Client: The target is a trigger factor C-terminal domain-containing protein from Bacillota.

Target sequence: MKLKNKQILEAQQALGKLLNINLPVKQAYHIKKTLESIKKQIMFIDEQRKDLIKKYGVEKEDGNFEIPADEKEKREKFFTEYESLLGIEEEIDVRKLTLDDLERVELTANEIETIEFMIEVSE

Starting minibinder: MDILLSALAFTKEDLKNEESFAKAAKKQLKKYEKMGLSERELRLLILKFFQAVFAAHGGGDLAKAVNSPAFQVVQDFKNRH

Here is the predicted structure of the unmutated complex.
Amino acid sequence: MKLKNKQILEAQQALGKLLNINLPVKQAYHIKKTLESIKKQIMFIDEQRKDLIKKYGVEKEDGNFEIPADEKEKREKFFTEYESLLGIEEEIDVRKLTLDDLERVELTANEIETIEFMIEVSE
Amino acid sequence: MDILLSALAFTKEDLKNEESFAKAAKKQLKKYEKMGLSERELRLLILKFFQAVFAAHGGGDLAKAVNSPAFQVVQDFKNRH
């Protein structure tokens, strides 16, 4: 399944909540496998974000990079490129759950929306 | 020098433990709250902070990450904005 990096980052909160609920082994296994499939991509996104800060920022004595707040043009370039990064699609091995699998789970509507891609609607 | 976008890169000292990370995140988010950032900029920063929380837990312990003090700091900020 192709997912945008933005979708991957947004799903983490709801997936994390699901891991803290005492679910049957089958459902827990599916959630864990989906998280394993996105783990490398999440770390890649973080490294790319740091590289964008290095691209537009200045090096500090501690080796970190910063974009000064008064550099509005560099700030906008960073956000534009970061937003572009978040729009890139990645092939993810998603292990789907049914609505019945989630019956006992209390998620907000926003949280359900962030994991809708892994919810299989059955009759 | 204003450190607005340095807050998108946490130091090793910030990441030393859960308390130092949560404190650093809270301090940086309070600065952003005062800076009149656009809704787009705030939304992207919120995603960045959640990503940093996940990365700080080795990218693999999401259950621990969502229970962390830093996660709660970012969640509280998101709920206000």

Consultant: All structures and binding outcomes here are predictions, not measurements.

Client: The binder's Leu4 rests on target Arg75, and its Leu45 grazes target Phe79. Should Leu4His with Leu45Lys be avoided?

Consultant: Yes, predicted binding drops sharply, and the candidate cannot be placed reliably on the target. Losing hydrophobic side chains may undermine the interface or the fold, but neither swap can be blamed alone. The start remains the parent, the best design so far.

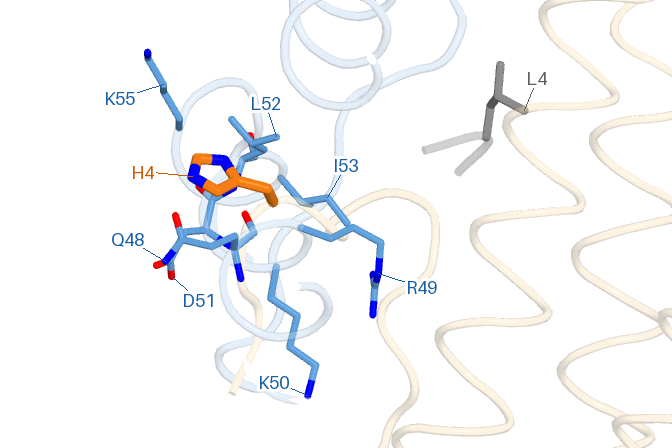
Leu4His overlaid on the parent's pose near target Arg49, Lys50 and Ile53, with the old side chain gray, the new one orange and target residues blue. Only one of the repeated predictions is pictured each time, with dashes for its possible hydrogen bonds; the discussion ignores those that don't recur across predictions.

Client: Binder loop residue Ala9 makes a backbone hydrogen bond to target Asn64. Does Ala9Gly make the binder stickier?

Consultant: No, it is predicted to be less sticky, with no dependable binding position. Glycine may loosen a loop that this parent relies on.

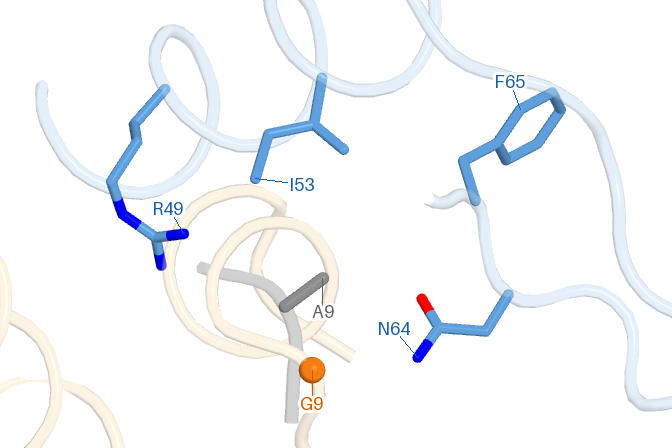
Ala9Gly overlaid on the parent's pose near target Asn64 and Phe65.

Client: Lys48, in binder helix 4, lies against target Arg49 and Tyr82. Is Lys48Leu deleterious?

Consultant: No, the predicted advantage is large. Leucine keeps both contacts and adds target Phe78. It probably relieves the repulsion between two positive charges while fitting the aromatic patch better. This becomes the parent.

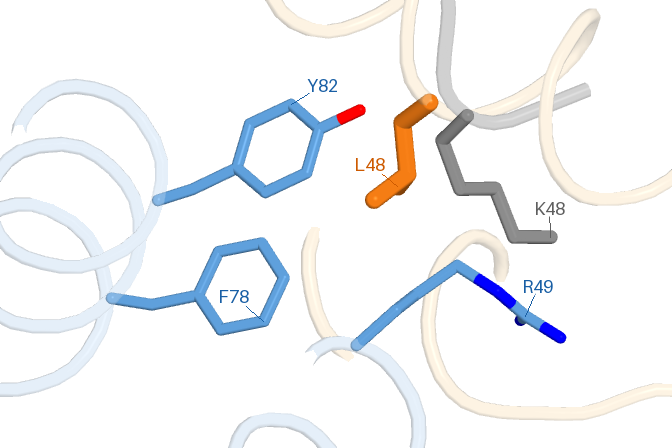
Lys48Leu with target Arg49, Phe78 and Tyr82.

Client: Leu5, in binder helix 1, only brushes target Asn64 and Phe65. Would binding be better or worse after Leu5Phe?

Consultant: Neither, it is expected to be similar. The ring finds no lasting partner, which may be why. Binder Ala9 regains its hydrogen bond to target Asn64, but the parent stays.

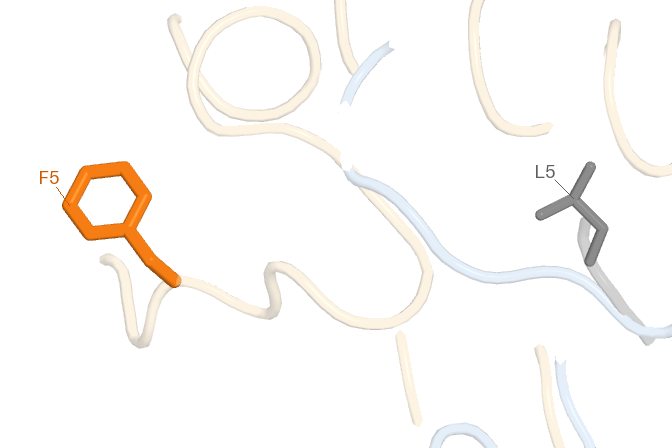
Leu5Phe, with the parent overlaid on the new pose and no target residue near enough to draw.

Client: Phe71, in binder helix 6, sits on target Gln13. Should Phe71Tyr be avoided?

Consultant: Not necessarily; it is predicted to be neutral. Tyrosine makes the same contact, so its hydroxyl seems to add nothing. Phenylalanine stays.

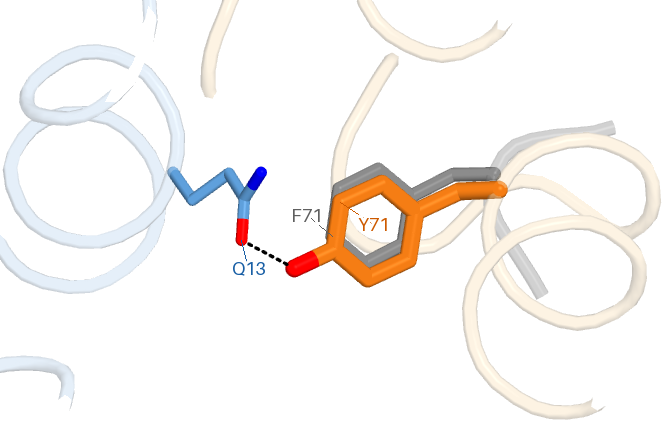
Phe71Tyr beside target Gln13.

Client: Binder Ala9 now skims target Phe65, and Gln75 in binder helix 6 skims target Gln13. Does Ala9Gly with Gln75Leu make it stickier?

Consultant: Yes, much stickier by prediction. The binder shifts, bringing its Ile3 onto target Lys50 and Ile53, although its Gln51 loses a hydrogen bond to target Tyr82. Gly9 only grazes target Glu66 and Leu75 has no steady partner, so their own contacts don't explain the gain. Glycine's effect may depend on its background, but neither swap can take sole credit. Both enter the parent.

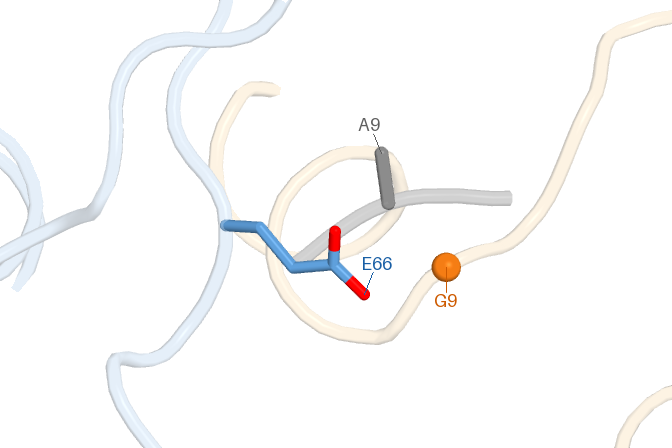
Ala9Gly near target Glu66, with the previous parent overlaid on the new pose.

Client: Ala7, in binder helix 1, touches target Ile53 and hydrogen-bonds backbone to backbone with target Ile67. Binder Phe54, in helix 4, rests on target Gln12. Is Ala7Leu with Phe54Asn deleterious?

Consultant: Yes, modelled binding is weaker. Leu7 reaches more of the target, including Phe65 and Phe78, but loses the backbone bond, while Asn54 hardly reaches Gln12. Either loss could outweigh the added packing.

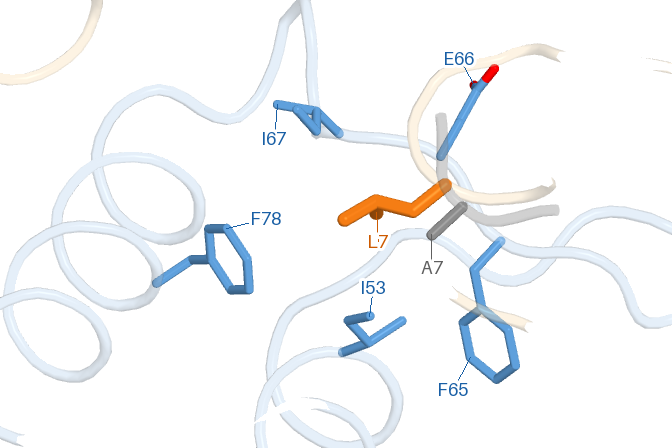
Ala7Leu among target Ile53, Phe65, Ile67 and Phe78.

Client: At those same positions, would binding be better or worse after Ala7Trp with Phe54Tyr?

Consultant: Neither, the prediction is similar. Trp7 packs widely and bonds to the backbones of target Phe65 and Ile67, while Tyr54 stays on target Gln12. Losses elsewhere, including binder Lys31's salt bridge to target Glu66, may cancel the gain. Neither swap is kept.

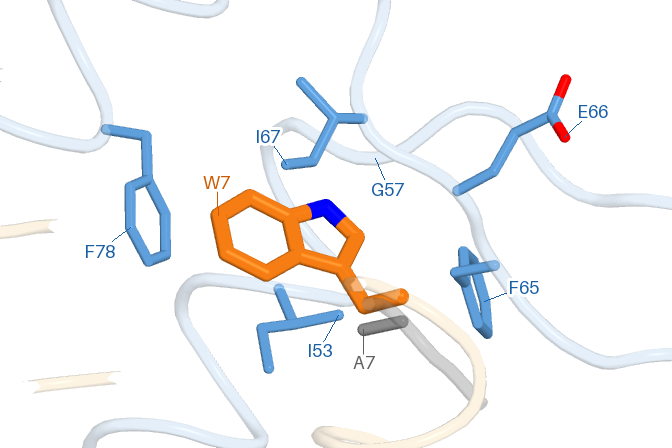
Ala7Trp among target Ile53, Phe65, Glu66, Ile67 and Phe78.

Client: Met35, in binder helix 3, touches target Ala69, and the backbone of Ala63, in binder helix 5, bonds to target Asn20. Should Met35Leu with Ala63Ser be avoided?

Consultant: Not necessarily; computed binding is about level. Leu35 still meets Ala69 and Ser63 hydrogen-bonds to Asn20, so both appear to do the old jobs. The parent is unchanged.

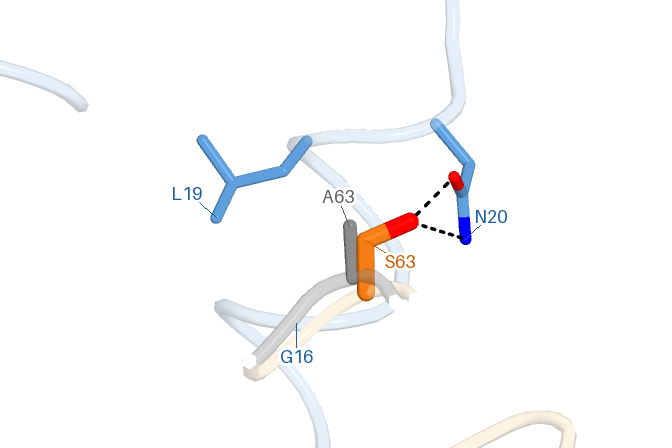
Ala63Ser near target Gly16, Leu19 and Asn20.

Client: Gln51, in binder helix 4, touches target Leu9 and hydrogen-bonds to target Gln12. Does Gln51Phe, together with Met35Asn beside target Ala69, make the binder stickier?

Consultant: No, it is expected to be less sticky. Phe51 lies against target Leu9 and Arg49 but cannot make that hydrogen bond, and Asn35 touches target Ala69 and Asp70. Binder Leu44 also loses target Tyr82. A disturbed helix 4 is a plausible cause, though either swap could be responsible.

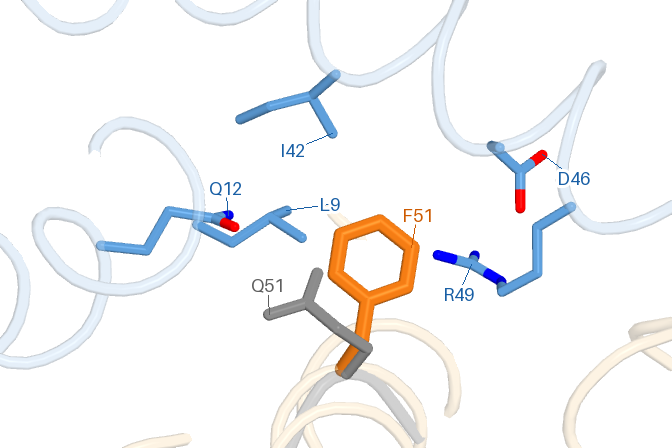
Gln51Phe near target Leu9, Gln12 and Arg49.

Client: Leu44, in binder helix 4, nestles against target Phe79, Tyr82 and Glu83. Is Leu44Met deleterious?

Consultant: No, it is neutral in the predictions. Methionine keeps those neighbours and reaches target Leu86 too. Either hydrophobic side chain seems adequate, and leucine stays.

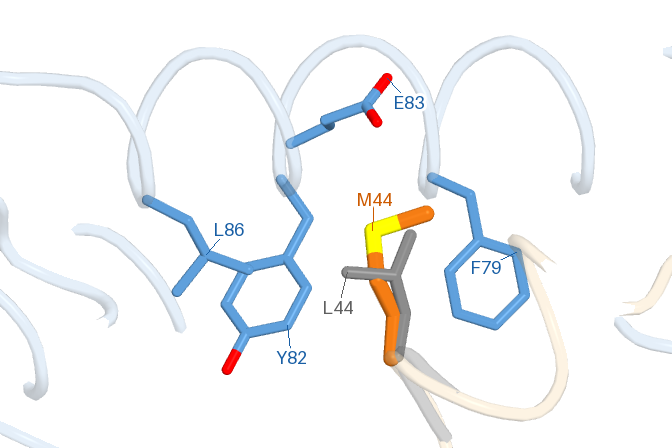
Leu44Met with target Phe79, Tyr82, Glu83 and Leu86.

Client: In binder helix 5, Ala63 bonds to target Asn20, and Val66 covers target Gln13, Gly16 and Lys17. Would binding be better or worse after Ala63Ser with Val66Ile?

Consultant: Neither, modelled binding is similar. Ser63 bonds to Asn20, while Ile66 keeps Gly16 and Lys17 but loses Gln13. Extra bulk apparently gains little on this helix surface, so the parent stands.

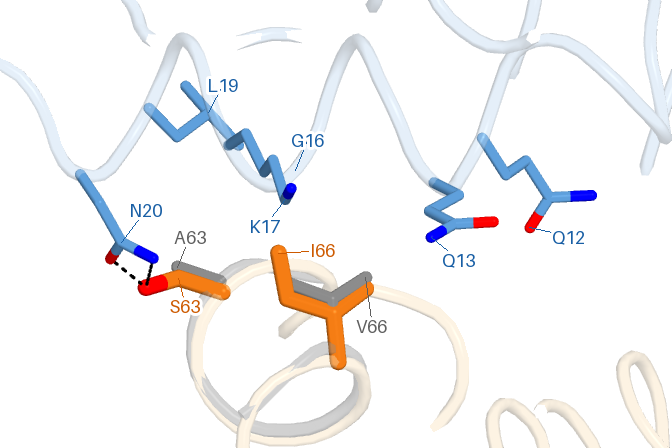
Val66Ile and Ala63Ser along target Gln13, Gly16, Lys17 and Asn20.

Client: In binder helix 4, Arg40 forms a salt bridge with target Glu83, and Leu48 contacts target Arg49, Phe78 and Tyr82. Should Arg40Tyr with Leu48Lys be avoided?

Consultant: Yes, predicted binding falls steeply, and no credible complex emerges. Lysine presumably brings back the repulsion from Arg49, consistent with the earlier single swap there. Removing the salt bridge may add to the damage.

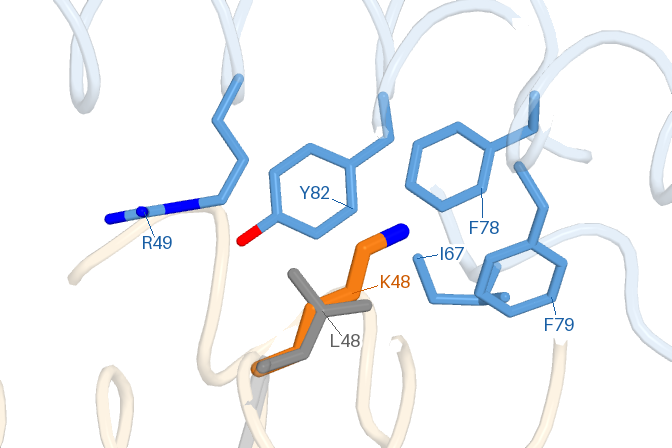
Leu48Lys overlaid on the parent's pose near target Arg49, Phe78 and Tyr82.

Client: Binder Ala7 still meets target Ile53 and Ile67, and binder Met35 meets target Ala69. Does Ala7Tyr with Met35Gln make it stickier?

Consultant: No, about equally sticky, as computed. Tyr7 reaches target Phe78 and pairs with the backbones of target Phe65 and Ile67, while Gln35 trades Ala69 for a hydrogen bond to target Arg75. Binder Ser6 loses its backbone bond to target Lys60, so gains and losses may balance. The parent stays.

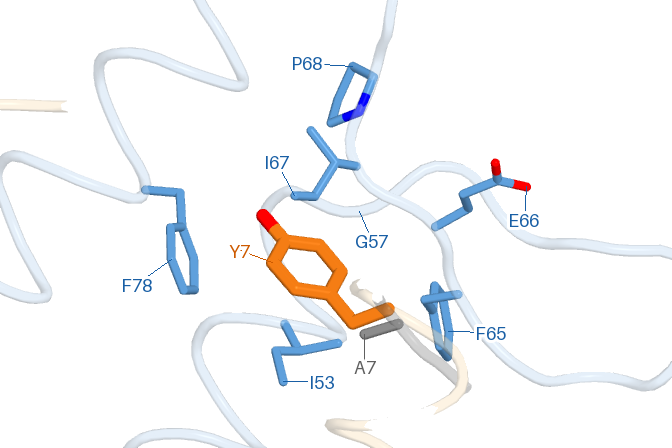
Ala7Tyr among target Ile53, Phe65, Ile67 and Phe78.

Client: Asn67, in binder helix 5, just reaches target Asn20. Is Asn67Tyr deleterious?

Consultant: No, the expected effect is neutral. The ring settles on target Lys17 and Asn20, but covering such polar side chains probably earns little. It is not carried forward.

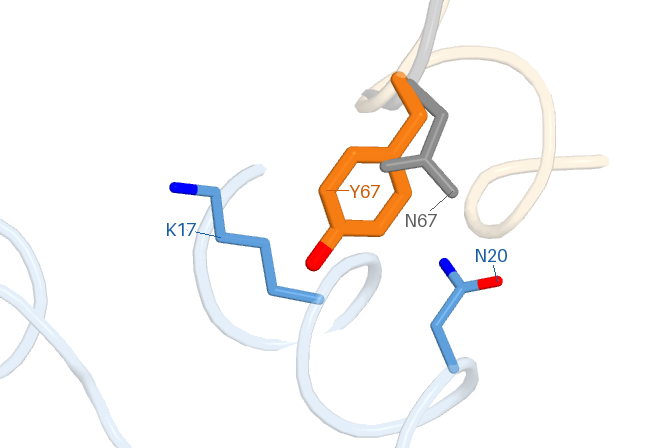
Asn67Tyr beside target Lys17 and Asn20.

Client: Binder Phe50, in helix 4, grazes target Gln13, which binder Phe71 leans on. Would binding be better or worse after Phe50His with Phe71Leu?

Consultant: Neither, it is predicted to be similar. His50 only brushes target Leu9 and Gln13, and Leu71 keeps the Gln13 contact, suggesting that position 71 needs no ring. The parent is retained.

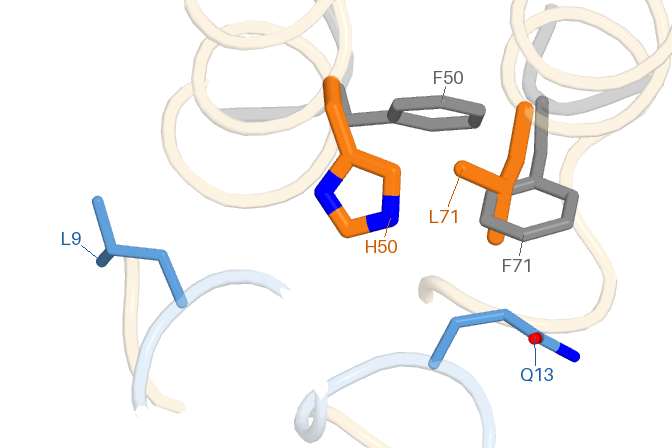
Phe71Leu and Phe50His near target Leu9 and Gln13.

Client: Binder Ala7 has its backbone bond to target Ile67, and binder Ala63 has one to target Asn20. Should Ala7Phe with Ala63Gly be avoided?

Consultant: No, the pair boosts predicted binding and joins the parent. Phe7 lies against target Ile53, Glu66, Ile67 and Phe78, with backbone bonds to target Phe65 and Ile67. Gly63 keeps the Asn20 bond, which needs no side chain. The ring plausibly suits this largely hydrophobic patch, but the tryptophan and tyrosine candidates make similar contacts without a gain. Each has a different companion swap, so Phe7 cannot be credited alone.

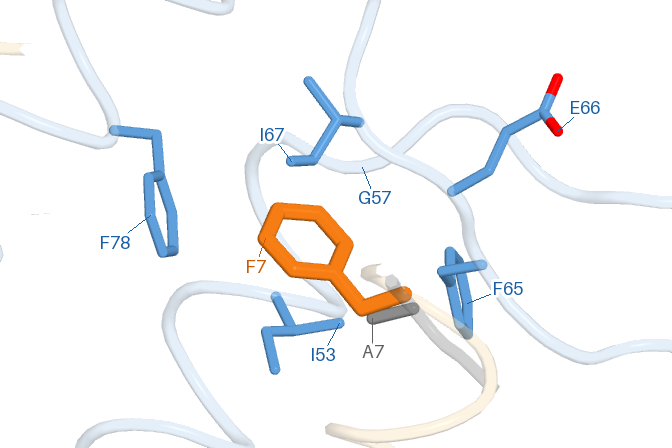
Ala7Phe among target Ile53, Phe65, Glu66, Ile67 and Phe78.

Client: Leu45, in binder helix 4, now presses on target Phe79. Does Leu45Phe make the binder stickier?

Consultant: No, less sticky by prediction, so leucine stays. The ring keeps Phe79 and adds target Ile67. Those contacts don't explain the decline, though crowding is possible.

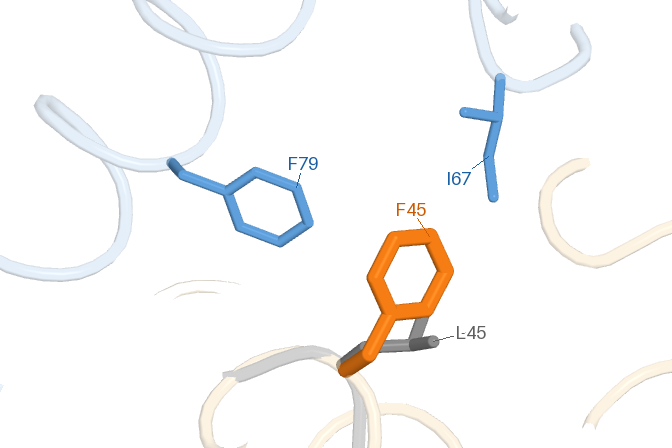
Leu45Phe with target Ile67 and Phe79.

Client: Which candidate ranks highest overall?

Consultant: The one carrying Ala7Phe, Ala9Gly, Lys48Leu, Ala63Gly and Gln75Leu. Its interface is confidently modelled, and it is predicted to bind far better than the start.

Its sequence: MDILLSFLGFTKEDLKNEESFAKAAKKQLKKYEKMGLSERELRLLILLFFQAVFAAHGGGDLGKAVNSPAFQVVLDFKNRH

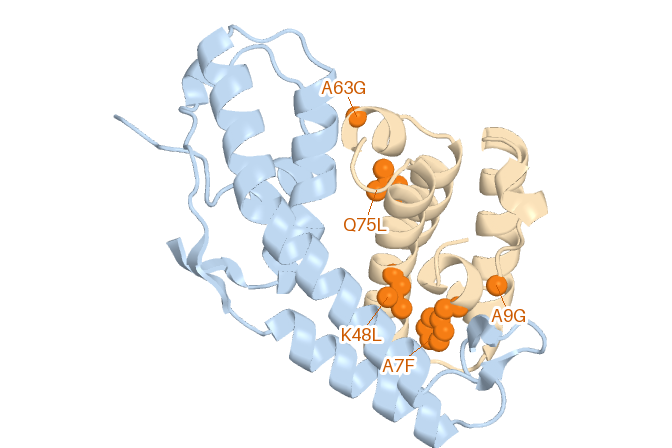
The whole final complex, with the target pale blue, the binder pale orange and side chains that differ from the start as orange spheres.

Client: What does this target want from a binder?

Consultant: The predictions favor a hydrophobic face on binder helix 4, with Leu44, Leu45 and Leu48 covering target Phe78, Phe79 and Tyr82. Leucine at 48 has the clearest support, and methionine serves about as well as leucine at 44. Polar contacts flank that face, from binder Arg40 to target Glu83 and from binder Gln51 to target Gln12.

In the favored arrangement, binder Ile3, Leu4 and Phe7 gather around target Ile53, and the backbone at position 7 pairs with target Phe65 and Ile67. Elsewhere, a small residue at binder position 63 bonds to target Asn20, while binder Val66 and Phe71 cover target Gln13. Position 71 also tolerates tyrosine or leucine.

The predictions argue against lysine at binder position 48, beside target Arg49, and against phenylalanine at 45. They also disfavor Leu4His with Leu45Lys, Ala7Leu with Phe54Asn, and Met35Asn with Gln51Phe, though only as pairs. Glycine at 9 appears to depend on context, and added contacts alone do not ensure better predicted binding.